The target is a lipoyl-binding domain-containing protein from unclassified Candidatus Omnitrophota, possibly a single domain of it: MEVEVRVPDFEDVEKVTVSYWHFKEGDQVEEGKDLVEVATEKAVFNIPAPCSGILKTQVVKEGETIRPSEVIAVIQRQ

The starting antibody Fv, numbered sequentially along its heavy (H:) and light (L:) chains, with target residues left unprefixed, is: VH: QVQLVQSGSEVKKPGASVTVSCKASGYDFIYEIMHWVRQAPGQGLEWIGWIYPDVGMTNYGQKFEDRVSMTRETSISTAYMELRSLRSDDTAVYYCLTRLKRGGSTKRYWGQGTLVTVSS VL: DIQMTQSPSTLSASVGDRVTITCRASQTVGTSVAWYQQKPGKAPNILIYKASNLVNGVPARFSGGGSGTEFTLTISGLQPDDFATYYCQQSQREPWTFGQGTKVEIK

Co-folded model of the target and the binder:
């Protein structure tokens, strides 16, 4: 079962940059653990994994941008 | 139709805790940040913090960080705000609110408010 | 924290008047300002977002302007329904902060 991870709908933010992935594709991730660090023009946030499983897809690479509410990762739930 | 329905009014003594609930309907609760604000009687508005329900990610105002906990139960589309160690100056109407983008425009939806009275 | 200072605190006006409420931020907030209308016993309703964008369904007599540190809400041709308290709010930086409010009263 695949679970999508989305960028939160931050107020008045048009784009978000991936600063750092804490895991790589194929890694086991645990629910609640920081998955990816993202930066806005206002602040830096860590998005935690919503479930335990295998990090299947990183939709954007470090240094690339994504919009709020878009899918940033896919986790294959265990 | 988007709706946020909050729990009923509460009367508490100083030092107690209160939990206000906010049940959402008419939109995808999991993927929308929910904010909490309060308004003391005859006063302006004060932001408390937010929760992103999908992962339970929270961000609290520094004033509240040591006393507030925001949680949710995604299966019933309900957010919760707990405020601990209540003082008389915590007497206020507490609101949940969310922002949705609909039809090329941003709209904000507020709960009806929950009066919390803290008195001896 | 970014302080939002509204003026005036109270404004007396007649139906048909043009009224302007100002809001000053203690540091730049770009255009990340919203304006709200609140009537007694009710939750606030948003009127303007991003300084100048009128929310769908809000009457065209409401307009917003400004950027940086100085912002205005203007009501052209005040109506009976417009007697209320108005708040500005910045969302550039957390914590969100609100102006202290401007009460618009019938003259």

All structures and changes in binding described here are computed predictions, not laboratory measurements.

What happens with L:K50R, in CDR-L2? The variant ranks about the same as the start, which remains the working design. The lysine lies against Asp12 and forms a salt bridge with Glu14, whereas arginine only grazes Asp12. That salt bridge appears to contribute little.

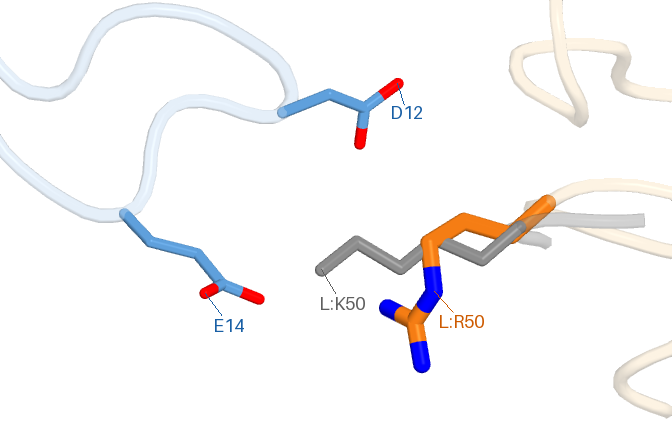
L:K50R is shown with Asp12 and Glu14, with the old side chain gray, the new one orange and target residues blue. The close-ups each come from a single predicted structure, whose polar contacts are dashed; the discussion ignores those that don't recur across predictions.

How does H:M57L, in CDR-H2, fare? It ranks better and becomes the working design. Both side chains rest on Phe45, in a target strand, and a few contacts elsewhere drop away. Leucine is less flexible than methionine and may fit the aromatic ring at a lower cost in lost motion.

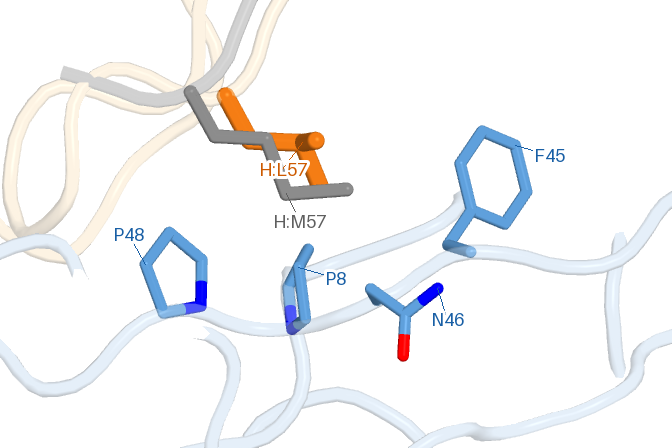
H:M57L is shown with Pro8, Phe45, Asn46 and Pro48.

What if H:I33W, in CDR-H1, is combined with H:L57E? Predicted binding is far worse, and the model cannot place the antibody reliably. H:Ile33 normally nestles against the target loop at Asp9 and Phe10, where tryptophan may be too bulky, while glutamate would bring charge to nonpolar Phe45. Either could be responsible.

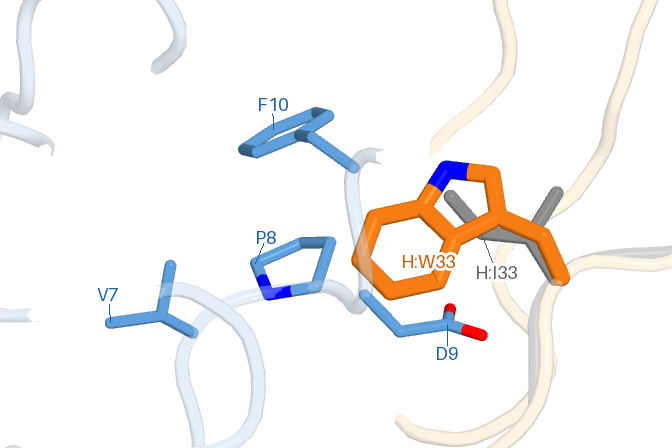
H:I33W is shown with Val7, Pro8, Asp9 and Phe10, with the variant laid onto the earlier design's pose.

What comes of pairing H:E32R, in CDR-H1, with H:Y52L, in CDR-H2? This variant ranks far worse, again without a dependable binding geometry. Arginine would remove a negative charge near Asp9, which seems favorable, but leucine gives up the aromatic ring that lies against Pro8. The two effects cannot be separated here.

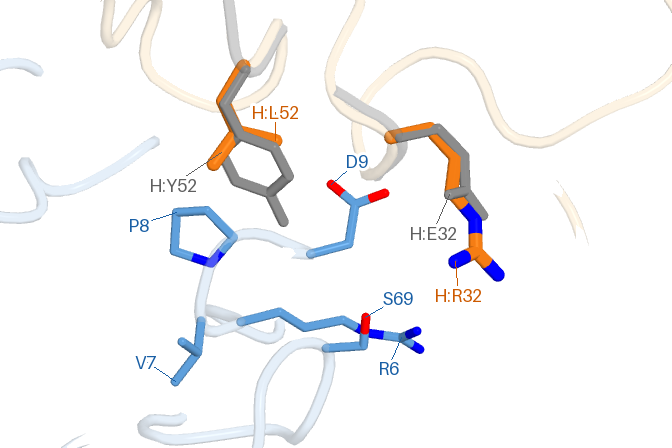
H:Y52L and H:E32R are shown with Arg6, Val7, Pro8, Asp9 and Ser69, with the variant laid onto the earlier design's pose.

How do the CDR-H3 substitutions H:R99F and H:K107Y do together? They rank far worse. Phenylalanine still touches Glu11 but loses arginine's salt bridge and backbone hydrogen bond to Asp9, and H:107 makes no lasting contact as either residue. H:Lys101 picks up Asp9, while H:Ile33 lets go of it and H:Leu57 leaves Phe45. The new rings may disturb how the antibody sits.

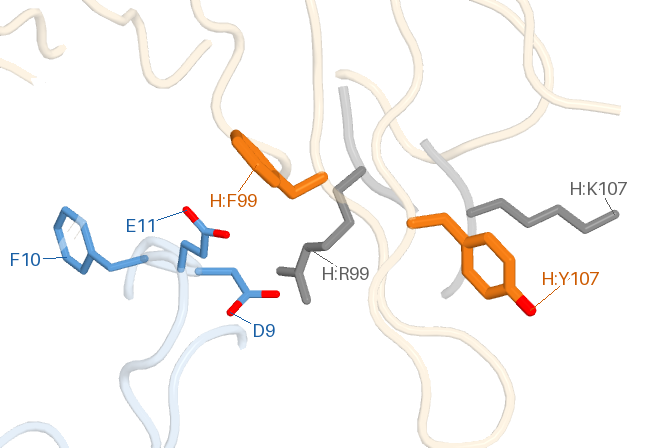
H:R99F and H:K107Y are shown with Asp9, Phe10 and Glu11.

What does H:E32H do on its own? It is predicted to bind better and is carried forward. Glutamate holds a negative charge close to Asp9, whereas the largely neutral histidine just brushes that residue, so relief of repulsion is the likely benefit. H:Arg99 also shifts its salt bridge from Asp9 to Glu11.

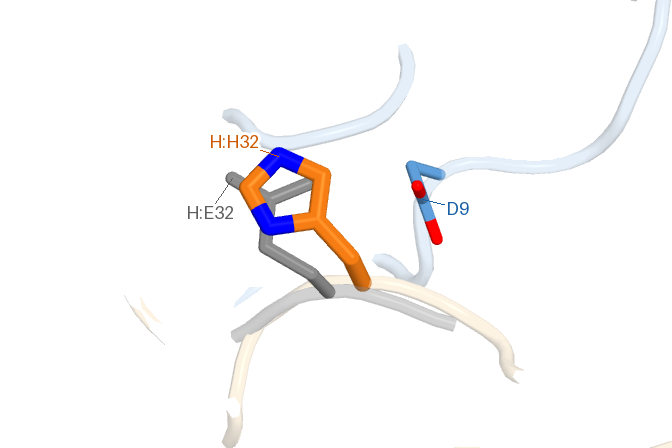
H:E32H is shown with Asp9.

What is the effect of H:K101R, in CDR-H3? The variant ranks worse and is set aside. Neither lysine nor arginine keeps a consistent hold on the target, so the contacts do not explain the decline.

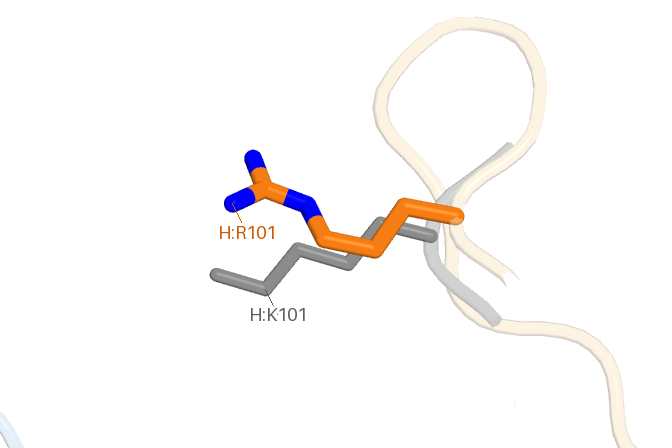
H:K101R is shown with no target residue close enough to be drawn.

How does H:Y52W compare with the working design? It is predicted to bind worse. Tryptophan keeps tyrosine's contact with Pro8 and reaches Val7 too, and H:Arg99 regains its salt bridge with Asp9. More contacts need not mean a better fit, and the larger ring may sit awkwardly here.

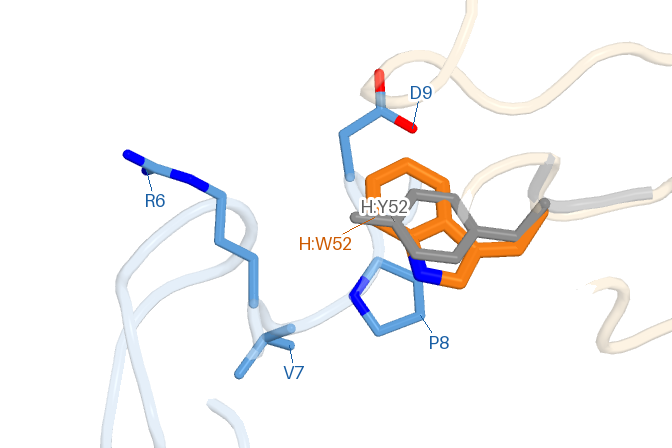
H:Y52W is shown with Arg6, Val7, Pro8 and Asp9.

What follows from H:D54Q, in CDR-H2, together with H:R99T? The pair ranks far better and becomes the working design. Aspartate has no stable partner, but the longer, neutral glutamine hydrogen-bonds to the backbone of Glu4 and Arg6, along a target strand. H:Tyr52 now bonds to the Arg6 backbone too, and H:Val55 reaches Ile47.

Threonine, meanwhile, gives up arginine's bonds to Asp9 and Glu11 and only skims them. The light chain also loses the L:Lys50 salt bridge to Glu14 and the L:Trp96 contact with Glu11. The new backbone bonds plausibly outweigh these losses, although neither substitution is tested alone.

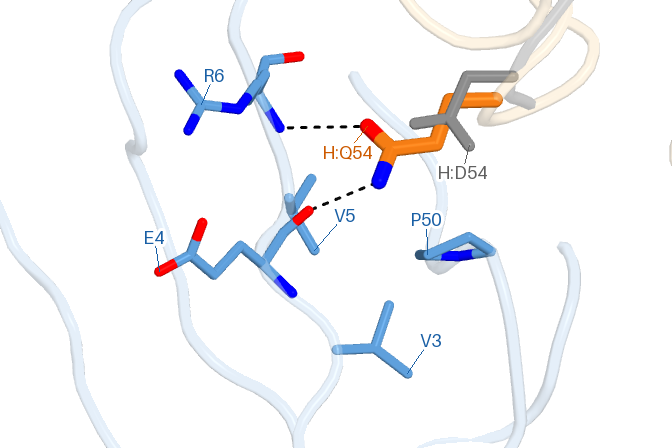
H:D54Q is shown with Val3, Glu4, Val5, Arg6 and Pro50.

What happens when H:Y31G removes a side chain from CDR-H1? The ranking is essentially unchanged, and the working design keeps tyrosine. Its ring leans on Arg6, whereas glycine has only a faint contact with Asp9. This ring therefore seems dispensable.

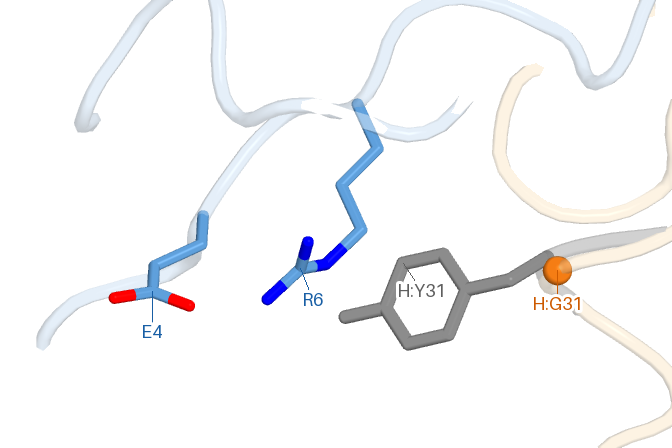
H:Y31G is shown with Glu4 and Arg6.

Where does L:Q92K, in CDR-L3, land? It ranks level with the working design and is not adopted. Lysine preserves the backbone hydrogen bond to Lys42 and adds a salt bridge with Glu41. Such an ion pair may barely repay the cost of displacing water from its charges.

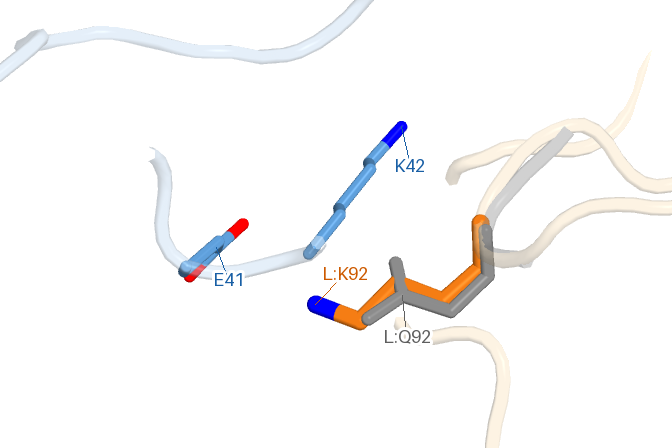
L:Q92K is shown with Glu41 and Lys42.

What about H:L57I combined with L:S91R, in CDR-L3? This variant is predicted to bind far worse. Arginine trades serine's hydrogen bond to Asp12 for salt bridges with Glu11 and Asp12, while isoleucine meets Pro48 instead of Phe45. H:Asn59 also loses Phe45, and L:Ser32 loses its hydrogen bond to Asp12. Weaker packing or crowding by arginine could each outweigh the charge pairing.

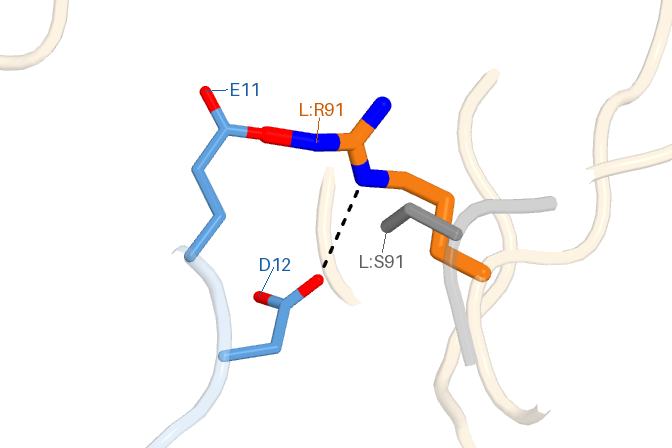
L:S91R is shown with Glu11 and Asp12.

How do H:Y31L and H:L57F perform as a pair? They rank far worse. Leucine retains tyrosine's contact with Arg6, and phenylalanine touches Pro48 as well as Phe45. However, H:Val55 loses Ile47, H:Asn59 loses Phe45 and L:Ser32 loses Asp12. Since H:31 tolerates even glycine, excess bulk at H:57 is the likelier cause, though it is not isolated.

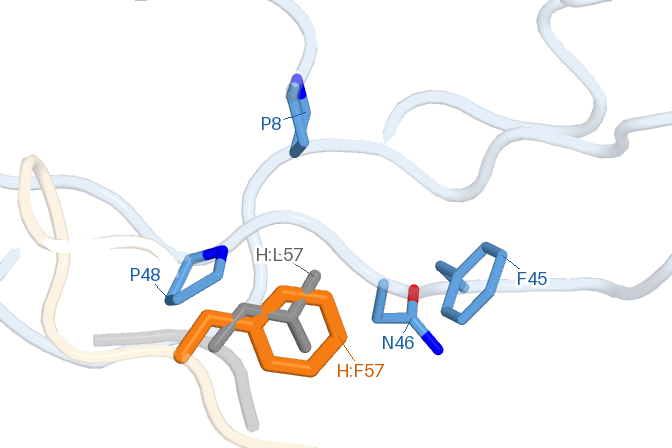
H:L57F is shown with Pro8, Phe45, Asn46 and Pro48.

What does H:H32Q change? Predicted binding stays about the same, and histidine is retained. By now histidine lies against Asp9 and hydrogen-bonds to it, whereas glutamine makes only glancing contact. This suggests that being rid of the negative charge matters more than the bond.

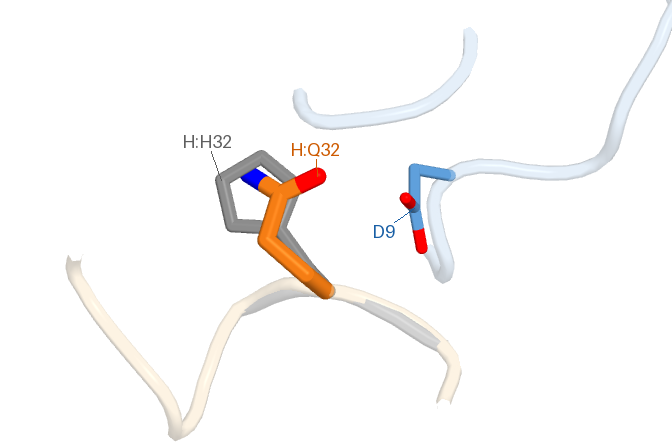
H:H32Q is shown with Asp9.

What results from H:I33N with L:S91D? The variant ranks far worse. Asparagine keeps the backbone hydrogen bond to Asp9 and adds another bond to it, but abandons isoleucine's packing against Pro8 and Phe10. Aspartate loses serine's bonds to Asp12 and Lys42 and puts negative charge beside Glu11 and Asp12. Lost nonpolar contact and new repulsion could both contribute.

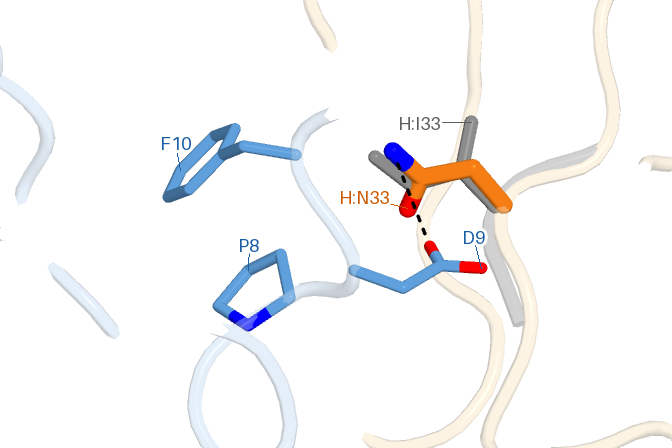
H:I33N is shown with Pro8, Asp9 and Phe10.

How does the single substitution H:Y52N turn out? It ranks far worse, leaving the antibody's placement uncertain. Tyrosine both covers Pro8 and hydrogen-bonds to the Arg6 backbone, and asparagine is probably too short to do both. Together with the tryptophan result, this points to a need for tyrosine's particular size and shape.

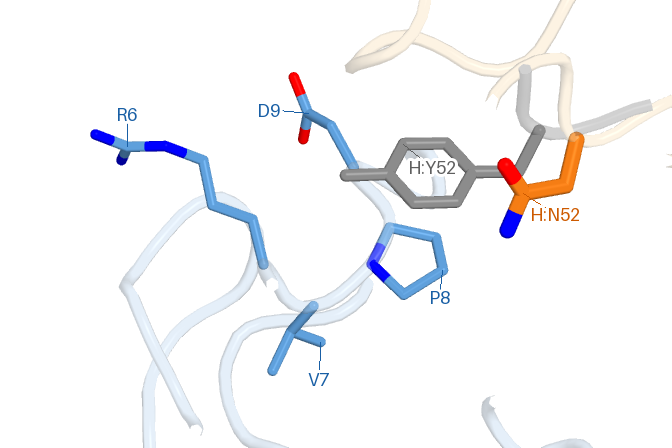
H:Y52N is shown with Arg6, Val7, Pro8 and Asp9.

And what of H:I33L? It ranks about the same, so isoleucine stays. Leucine loses Pro8 but maintains the packing against Asp9 and Phe10 and the backbone hydrogen bond to Asp9. A similarly sized aliphatic side chain appears sufficient.

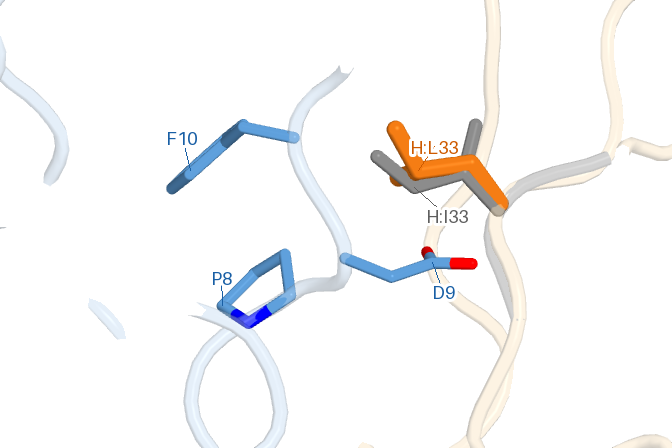
H:I33L is shown with Pro8, Asp9 and Phe10.

The best design overall carries H:E32H, H:D54Q, H:M57L and H:R99T. It ranks far better than the start and has a confidently predicted interface. Its sequence is: VH: QVQLVQSGSEVKKPGASVTVSCKASGYDFIYHIMHWVRQAPGQGLEWIGWIYPQVGLTNYGQKFEDRVSMTRETSISTAYMELRSLRSDDTAVYYCLTTLKRGGSTKRYWGQGTLVTVSS VL: DIQMTQSPSTLSASVGDRVTITCRASQTVGTSVAWYQQKPGKAPNILIYKASNLVNGVPARFSGGGSGTEFTLTISGLQPDDFATYYCQQSQREPWTFGQGTKVEIK

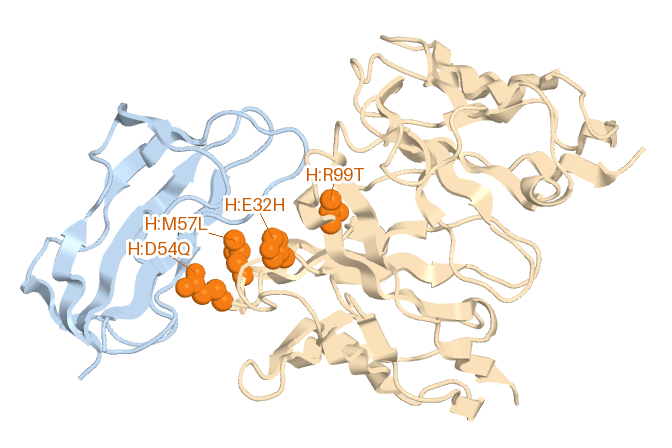
The whole final complex is shown with the target pale blue, the binder pale orange and side chains that differ from the start as orange spheres.

For this target, the predictions favor a CDR-H2 that combines backbone hydrogen bonds with closely fitted nonpolar packing. Tyrosine at H:52 covers Pro8 and bonds to the Arg6 backbone, while glutamine at H:54, favored together with threonine at H:99, reaches the Glu4 and Arg6 backbone. Leucine is preferred at H:57, against Phe45. Around them, H:Trp50 contacts Phe10 and Phe45, and H:Val55 contacts Ile47, Pro48 and Pro50, though neither is varied.

Along the loop from Asp9 to Asp12, the predictions favor histidine or glutamine at H:32 and isoleucine or leucine at H:33. Small polar L:Ser32 and L:Ser91 bond to Asp12, and H:Arg108 pairs with Glu11. The ring at H:31 and salt bridges from L:50 or L:92 appear to matter little.

The predictions argue against negative charge beside that acidic loop, against replacing H:Tyr52 and against arginine at H:101. Less certainly, because the evidence comes from paired substitutions, they disfavor bulky or polar residues at H:33, aromatic, charged or beta-branched residues at H:57, and either charge at L:91.